# Side-chain edits in a minibinder against a HicB-like antitoxin

The target was a bacterial protein containing the HicB-like antitoxin domain of a toxin-antitoxin system.

Target sequence: MNVLYPAQITFNKSDNRFFVQFPDIPEAITEGESEEEAFFNASEVLTLAIEGRLEEGMEVPQPSKCTDQQKFISPSVRAQASLLIRWAKLSGDHTTSEIARSLNTSWPAVSRLEDPKHWPSLRQLEKIANVLGQQLIISMEPLPKGH

Starting binder sequence: MSPEERRVLEEAAREFEALMDEAVREGETAQELFDRLTAAQHEILLKHRRALRTGKNLLRVIPEVFKEFFALQ

Predicted starting complex, target first:
């Protein structure tokens, strides 16, 4: 599982702006004056939309398949961590109490790892991933520079 | 914030509160209300994208409506 959402980016000739929509997260709409700015704004608005859903206990759908005309956009690393933990927990039918016992920690400490405003340590992320039967993989990609 | 953006945000808040009142009256779940709010937000952003720019301020309206919704449960 990964946190790469397809985004439709459309150039609008009438105002010379790039309009961004996310099929999976309809409230995440933004624009930019360049592809680079639109990409940056898209990541920010996607992050805000996902954080809002998590804070209110709303469903966050997993990403759809990306078409050739779409680009993958990731939310902030913090939001990605919270989502991955939530999805791994749900898919494995794990309870917060079970995870807390496996990590030798408290129920509130585990619950905080799903909080989109919390910054977990890399050690915490690796440990919880292993308890959930997942392998944590970290990578970096170049930022878009426009065309 | 521009006067036009403020006007759009105020109208959105009134519309979202009306949707919340209907959801309470109809016995809708929090998820059902959320889906209606995000659909309405999508239409507002399309109509007023120049005034709303990045859309970030409009995203903050939904949590305020949910505070009221949960207080009424």
């Amino acid at each position: 599982m990964n946190v790469l959402y397809p985004a439709q980016i459309t150039f609008n000739k009438s105002d010379n702006r790039f309009f961004v929509q996310f099929p999976d997260i309809p409230e995440a709409i933004t624009e930019g004056e360049s592809e680079e700015e639109a990409f940056f704004n898209a990541s920010e608005v996607l992050t805000l939309a996902i954080e809002g859903r998590l804070e209110e206990g709303m469903e966050v759908p997993q990403p759809s398949k990306c078409t050739d005309q779409q680009k993958f956009i990731s939310p902030s690393v913090r939001a990605q961590a919270s989502l991955l933990i939530r999805w791994a927990k749900l898919s494995g039918d794990h309870t917060t109490s079970e995870i807390a016992r496996s990590l030798n920690t408290s129920w509130p400490a585990v619950s905080r790892l799903e909080d989109p405003k919390h910054w977990p340590s890399l050690r915490q992320l690796e440990k919880i991933a292993n308890v959930l039967g997942q392998q944590l993989i970290i990578s970096m990609e170049p930022l878009p520079k426009g065309h | 914030m521009s006067p036009e953006e403020r006007r759009v945000l105020e109208e959105a808040a009134r519309e979202f509160e009306a949707l919340m009142d209907e959801a309470v009256r109809e016995g809708e779940t929090a998820q059902e209300l959320f889906d209606r709010l995000t659909a309405a937000q999508h239409e507002i952003l399309l109509k007023h994208r120049r005034a709303l720019r990045t859309g970030k301020n409009l995203l903050r309206v939904i949590p305020e409506v949910f505070k009221e919704f949960f207080a009424l449960q």

All binding outcomes here were judged from predicted structures, so both the structures and the outcomes were computed rather than measured.

## Step 1: Gln31 to His

Editing Gln31 to His, in helix 2 of the binder, gave a design expected to be a weaker binder than the start. The glutamine had made a hydrogen bond to the backbone of target Glu59. Histidine's stiffer side chain may have been unable to reproduce it, but the model could not place this variant reliably, so the cause remained uncertain. The starting design stayed as the baseline, the best design so far.

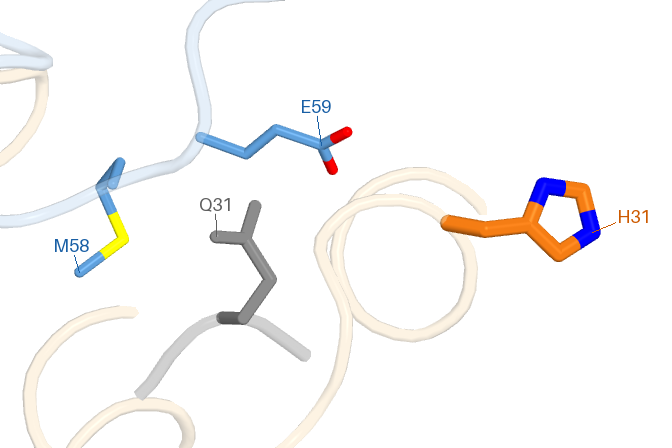
Gln31 to His near target Met58 and Glu59, with the variant laid onto the earlier design's pose, the old side chain gray, the new one orange and target residues blue. The close-ups each come from a single predicted structure, whose polar contacts are dashed; the text goes by what most predictions agree on, which may be fewer bonds.

## Step 2: Leu45 to Phe

With Leu45 to Phe, also in helix 2, the design was far more likely to bind, by the model. Leucine had rested against target Ile29 alone, whereas phenylalanine also reached Phe19 and Thr30. These residues lie in the target's strands, and a broad aromatic ring probably covered their surface more fully. The edit was carried forward into a new baseline.

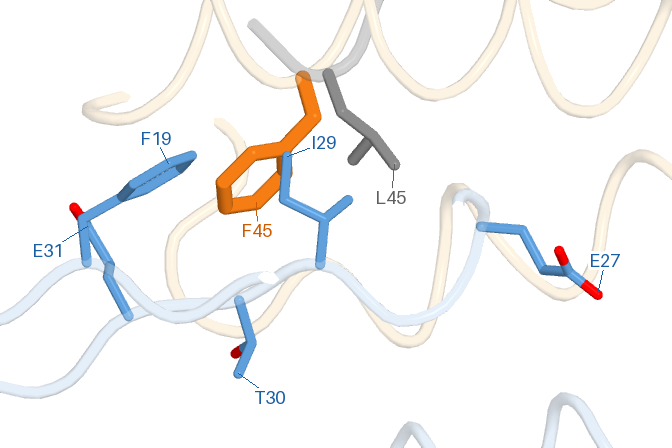
Leu45 to Phe, with target Phe19, Glu27, Ile29, Thr30 and Glu31.

## Step 3: Lys56 to Ser

Lys56 to Ser, in helix 3, left predicted binding about the same. Lysine had formed a salt bridge with target Glu44 and lain against Leu48, and the short serine only grazed them. Contacts of binder Leu46 with target Ile29 and binder Phe66 with target Met58 also disappeared. The salt bridge apparently added little, as often happens when water competes for the charges. The baseline kept lysine.

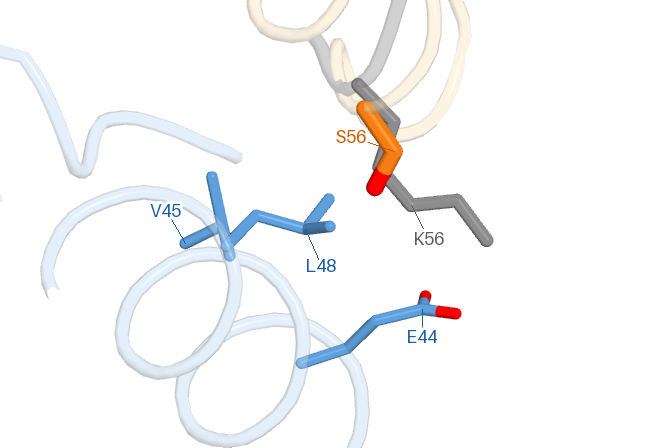
Lys56 to Ser, beside target Glu44, Val45 and Leu48.

## Step 4: Pro63 to Leu

Pro63 to Leu, in helix 3, was expected to make a stronger binder. Proline had hardly reached target Glu56, while leucine settled against Gly52, where the lack of a side chain leaves room on a target helix. Leucine may have filled that space, and removing proline may also have steadied the binder's helix.

Elsewhere, binder Gln41, Phe45 and Lys67 gained contact with target Ile29, Glu31 and Glu56, respectively, while binder Phe34, Leu46 and Phe66 parted from target Arg53, Ile29 and Glu56. Leu63 joined Phe45 in the baseline.

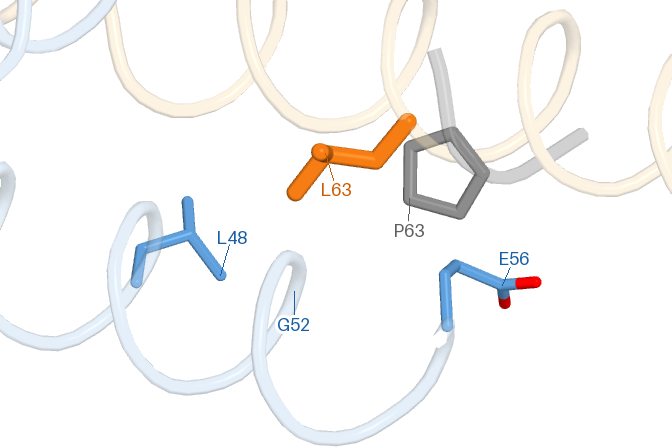
Pro63 to Leu, with target Leu48, Gly52 and Glu56.

## Step 5: Gln41 to Asp

The model made binding far less likely after Gln41 to Asp, in helix 2. Glutamine had hydrogen-bonded to the backbone of target Glu27 and fitted against both Glu27 and Ile29. Aspartate, a carbon shorter, scarcely met either. The likely cost was lost packing, perhaps worsened by a negative charge held near the acidic Glu27. The edit was dropped.

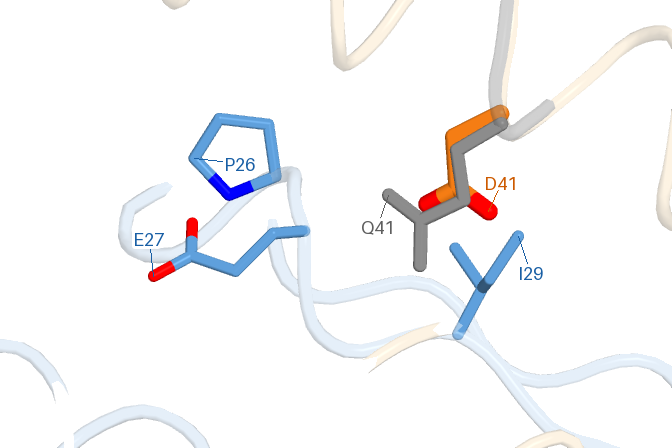
Gln41 to Asp, near target Pro26, Glu27 and Ile29.

## Step 6: Phe70 to Met

Changing Phe70 to Met, late in helix 3, raised the modelled likelihood of binding. The ring had leaned on target Glu56, which methionine only brushed. Meanwhile, binder Phe66 regained its contact with that glutamate, and binder Lys56 met target Val45. A flexible side chain may have let the helix settle better, though the contacts gave no clear explanation. Met70 entered the baseline alongside Phe45 and Leu63.

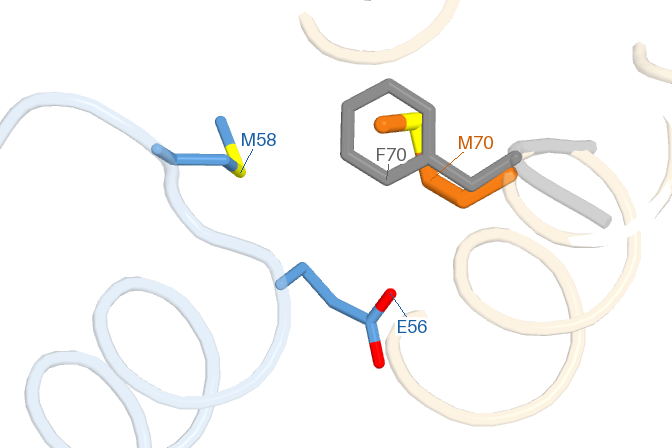
Phe70 to Met, with target Glu56 and Met58.

## Step 7: Arg49 to Asn

Arg49 to Asn, in the loop between helices 2 and 3, was about as likely to bind as the baseline, by the model. Arginine had formed a salt bridge with target Asp15 and touched Glu31. Asparagine hydrogen-bonded to both, while binder Arg50 came close to the similarly charged target Arg17. Either these changes balanced or the position mattered little. The baseline was unchanged.

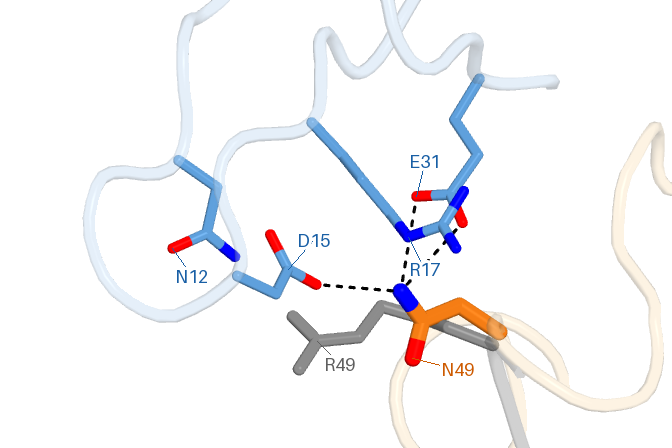
Arg49 to Asn, among target Asn12, Asp15, Arg17 and Glu31.

## Step 8: Thr54 to Gly

Predicted binding held steady with Thr54 to Gly, in the same loop. Removing the side chain ended a contact with target Asn41, and binder Lys56 lost touch with target Val45. The backbone hydrogen bond to target Thr30 survived, which may explain the tolerance, since such a bond needs no particular side chain. Threonine stayed in the baseline.

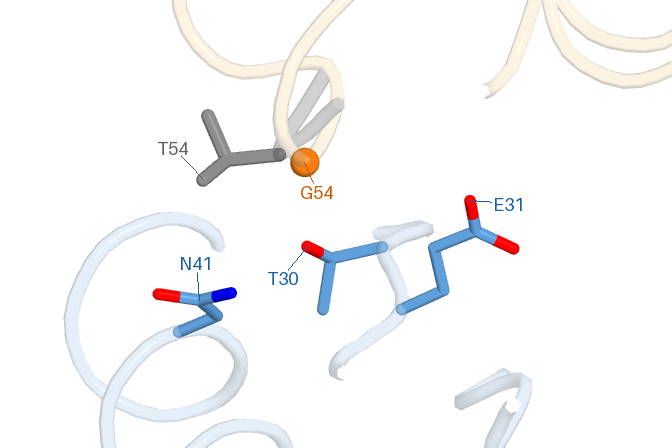
Thr54 to Gly, with target Thr30, Glu31 and Asn41.

## Step 9: Arg49 to Val

The loop edit Arg49 to Val was expected to give neither a stronger nor a weaker binder. Valine gave up the salt bridge with target Asp15, stayed against Glu31 and added contact with Phe19. Charged, polar and nonpolar residues had now fared alike here, suggesting that pairing with target Asp15 was optional. The edit was not kept.

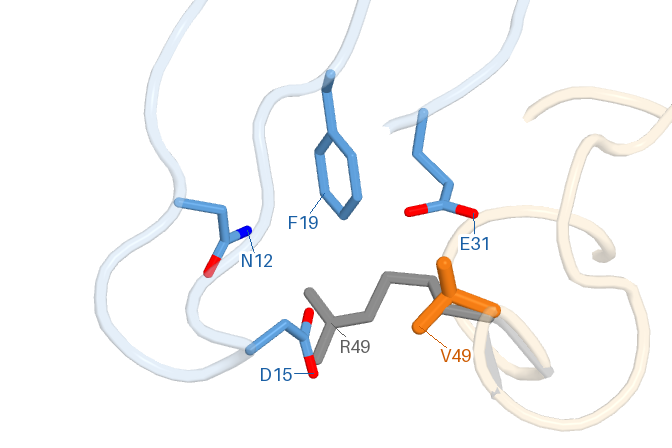
Arg49 to Val, near target Asn12, Asp15, Phe19 and Glu31.

## Step 10: Leu59 to Gln

A weaker binder was predicted for Leu59 to Gln, in helix 3. Leucine had nestled among target Glu27, Leu48 and Ala49. Glutamine kept Leu48, met Val45 and hydrogen-bonded to its backbone, but lost Glu27 and Ala49. Binder Lys56 also came away from target Val45. The new bond probably could not repay the cost of putting a polar amide into a largely nonpolar spot. Leucine was retained.

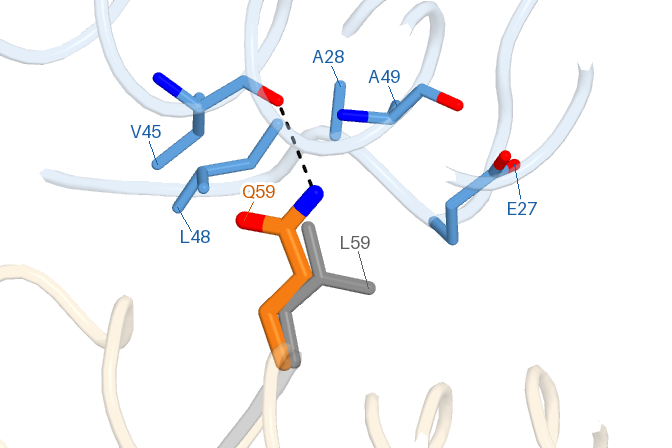
Leu59 to Gln, with target Glu27, Ala28, Val45, Leu48 and Ala49.

## Step 11: Val8 to Thr

Val8 to Thr, in helix 1, made no appreciable difference to modelled binding. Neither residue had a lasting contact with the target, and their similar branched shapes probably left the binder's fold undisturbed. The baseline kept valine.

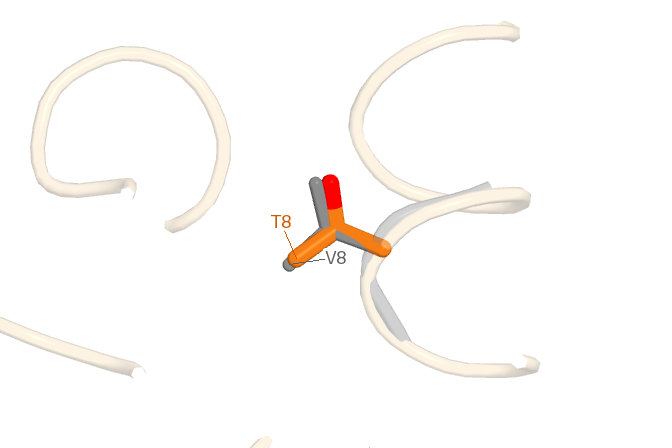
Val8 to Thr, with no target residue close enough to be drawn.

## Step 12: Leu46 to Lys

After Leu46 to Lys, in helix 2, the design was expected to bind about as well as before. Leucine had touched target Phe19, whereas lysine found no consistent partner. The neighbouring binder Phe45 also lay against Phe19 in the baseline, which may have made the leucine dispensable. The edit was set aside.

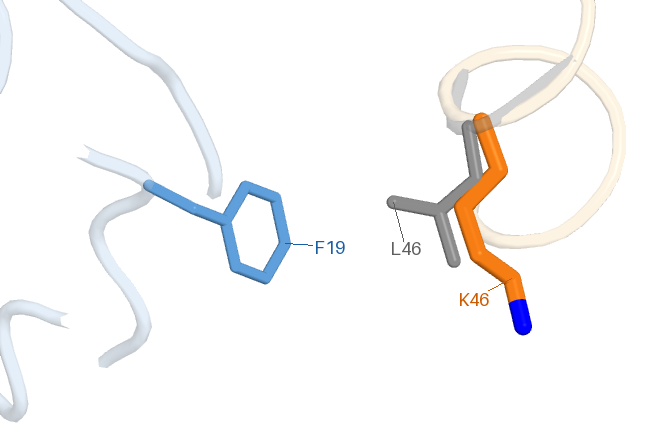
Leu46 to Lys, with target Phe19.

## Step 13: Glu68 to Arg

Reversing a charge in helix 3 with Glu68 to Arg left the predicted likelihood of binding much as it was. Neither side chain engaged the target steadily. Although the target's site included several acidic residues, extra positive charge away from the interface seemed to offer nothing. Glutamate remained in the baseline.

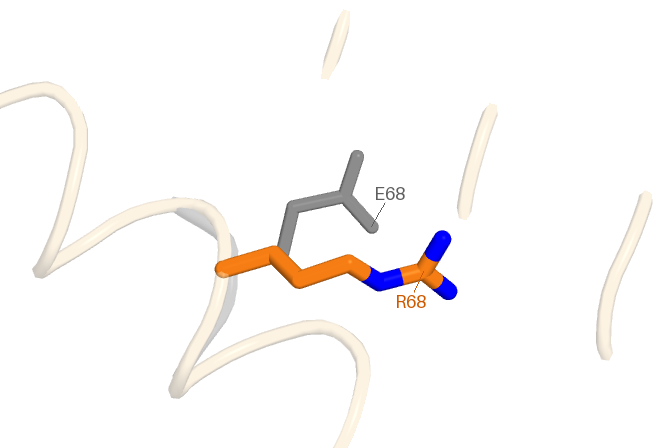
Glu68 to Arg, with no target residue near enough to appear.

## Step 14: Phe66 to His

Phe66 to His, in helix 3, came out level with the baseline in predicted binding. Histidine lay against target Glu56 and Met58, as phenylalanine had, and binder Lys56 picked up contact with target Leu48. A smaller, more polar ring was apparently adequate for this partly charged patch. The edit was not carried forward.

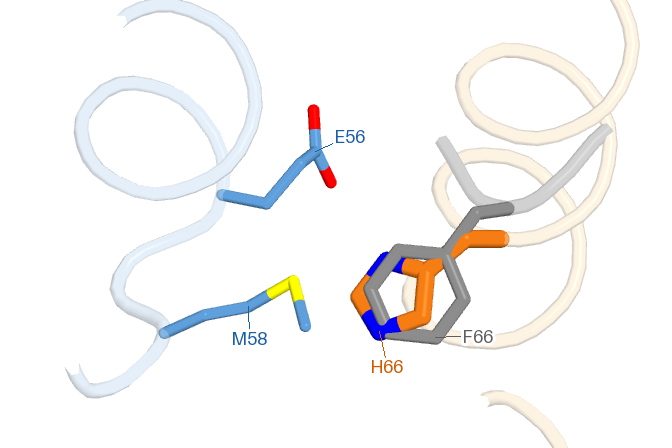
Phe66 to His, beside target Glu56 and Met58.

## Step 15: Phe45 to Tyr

By the model, Phe45 to Tyr in helix 2 made binding no more or less likely. Tyrosine preserved the packing against target Phe19, Ile29 and Thr30, and the contact with Glu31 became a hydrogen bond to its backbone. Binder Met70 also closed up to target Glu56. The shared aromatic ring seemed to be what counted, with the hydroxyl perhaps only trading water for a protein partner. Phenylalanine stayed.

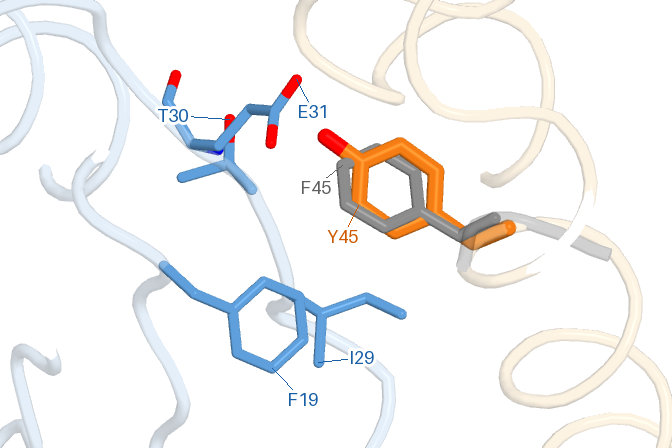
Phe45 to Tyr, with target Phe19, Ile29, Thr30 and Glu31.

## Step 16: Phe34 to Ile

Phe34 to Ile, in helix 2, yielded a binder of similar expected strength. Isoleucine held on to target Met58 but no longer reached Glu27. Contacts also shifted along helix 3: binder Lys56 moved from target Val45 to Leu48, binder Leu59 and Met70 gained target Val45 and Glu56, respectively, and binder Arg60 and Leu63 lost target Leu48. The interface appeared able to adjust to a smaller nonpolar residue. The baseline stood.

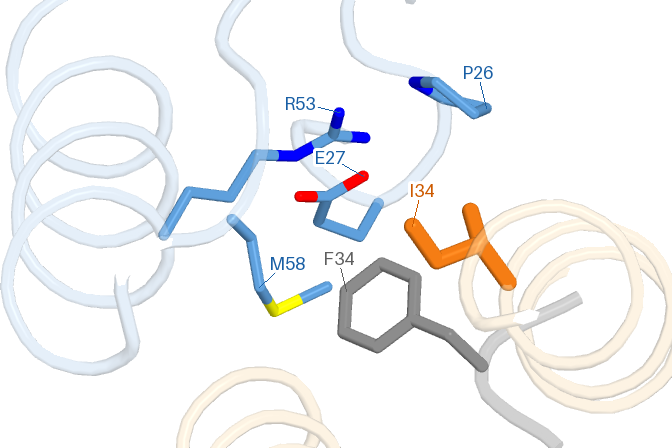
Phe34 to Ile, near target Pro26, Glu27, Arg53 and Met58.

## Step 17: Leu59 to Arg

Leu59 to Arg, in helix 3, made the design less likely to bind, by the model. Arginine still touched target Glu27 and Leu48, but it lost Ala49 and formed no salt bridge with Glu27. Binder Gln41 lost target Ile29, while binder Phe34 and Met70 gained target Arg53 and Glu56, respectively. Glutamine here had also lost target Ala49, suggesting that this spot suited a compact nonpolar side chain. The baseline again kept leucine.

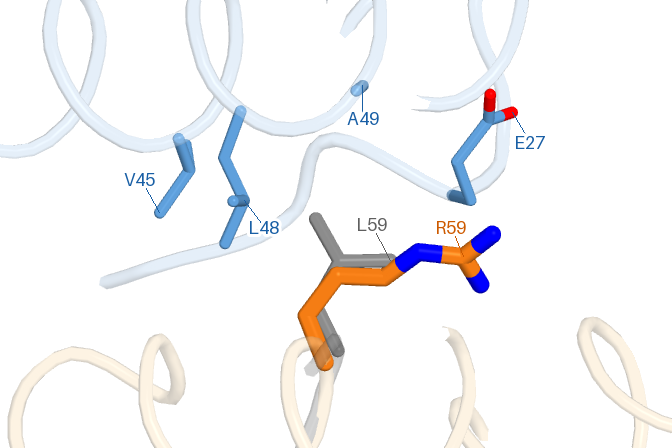
Leu59 to Arg, with target Glu27, Val45, Leu48 and Ala49.

## Step 18: Gln41 to Glu

Expected binding was essentially unchanged by Gln41 to Glu, in helix 2. Glutamate lost the hydrogen bond to the backbone of target Glu27 but still fitted against Glu27 and Ile29. It carries the same charge as aspartate, so the large drop in step 5 probably owed more to short reach than to charge or the missing bond alone. Glutamine was retained.

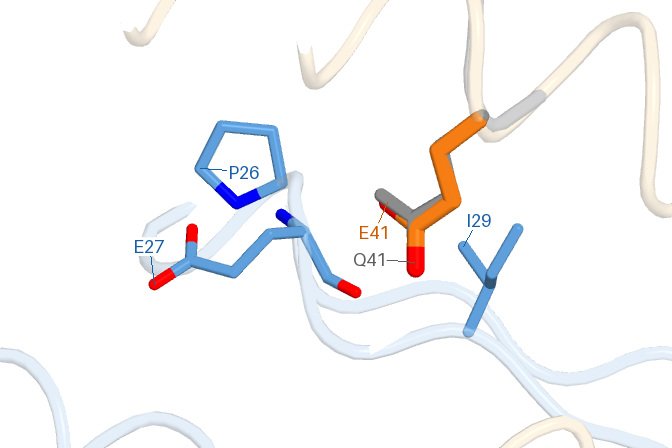
Gln41 to Glu, beside target Pro26, Glu27 and Ile29.

## Step 19: Gln41 to Tyr

At the same position, Gln41 to Tyr was expected to give a weaker binder. Tyrosine remained against target Glu27 and Ile29, with its hydrogen bond going to the backbone of Ile29 instead of Glu27. Those contacts alone did not explain the decline, but the rigid ring may have been too bulky for a space that suited glutamine and glutamate. The edit was discarded.

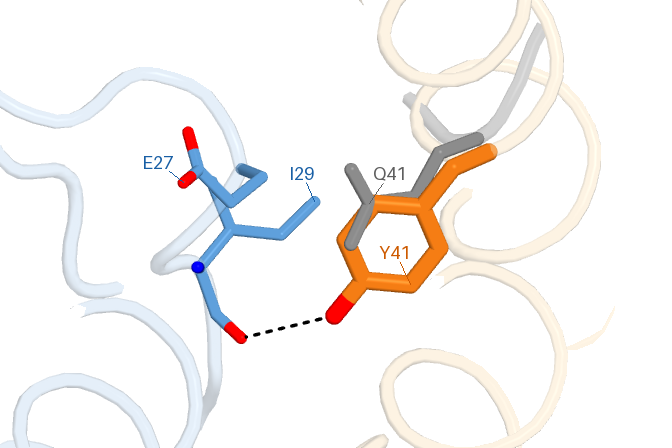
Gln41 to Tyr, with target Glu27 and Ile29.

## The best design and what the target wanted

The best design combined Leu45 to Phe, Pro63 to Leu and Phe70 to Met. It was expected to be a far stronger binder than the start, and its interface was predicted with confidence.

Final binder sequence: MSPEERRVLEEAAREFEALMDEAVREGETAQELFDRLTAAQHEIFLKHRRALRTGKNLLRVILEVFKEFMALQ

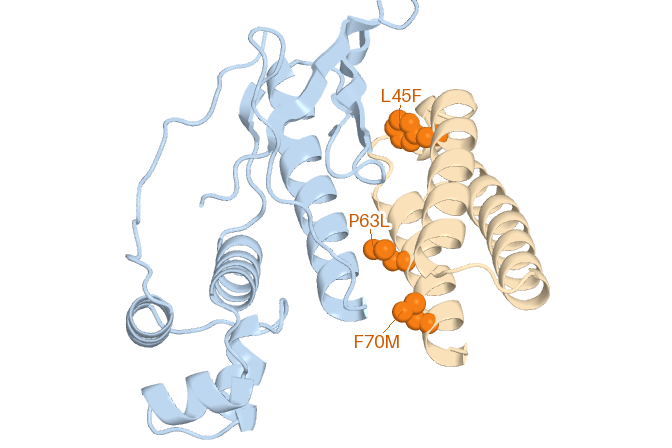
The whole final complex, with the target pale blue, the binder pale orange and the side chains that differ from the start as orange spheres.

The predictions favored close packing from binder helices 2 and 3. On helix 2, they preferred an aromatic ring at position 45, either Phe or Tyr, over target Phe19, Ile29 and Thr30. Binder position 41 did best with the length and flexibility of Gln or Glu, lying against target Glu27 and Ile29. On helix 3, they favored leucine at position 59, against target Leu48 and Ala49, and at position 63, over target Leu48 and Gly52. Methionine was preferred to phenylalanine at binder position 70, for less clear reasons.

The model was more permissive at binder positions 34, 46, 49, 54, 56 and 66, at least for the single edits tried. The salt bridges to target Asp15 and Glu44 could each be given up, and no edit that made a new hydrogen bond improved predicted binding.

The choices to avoid in the binder, by these predictions, were a short Asp or bulky Tyr at position 41, a polar or charged residue at 59, proline at 63 and histidine at 31.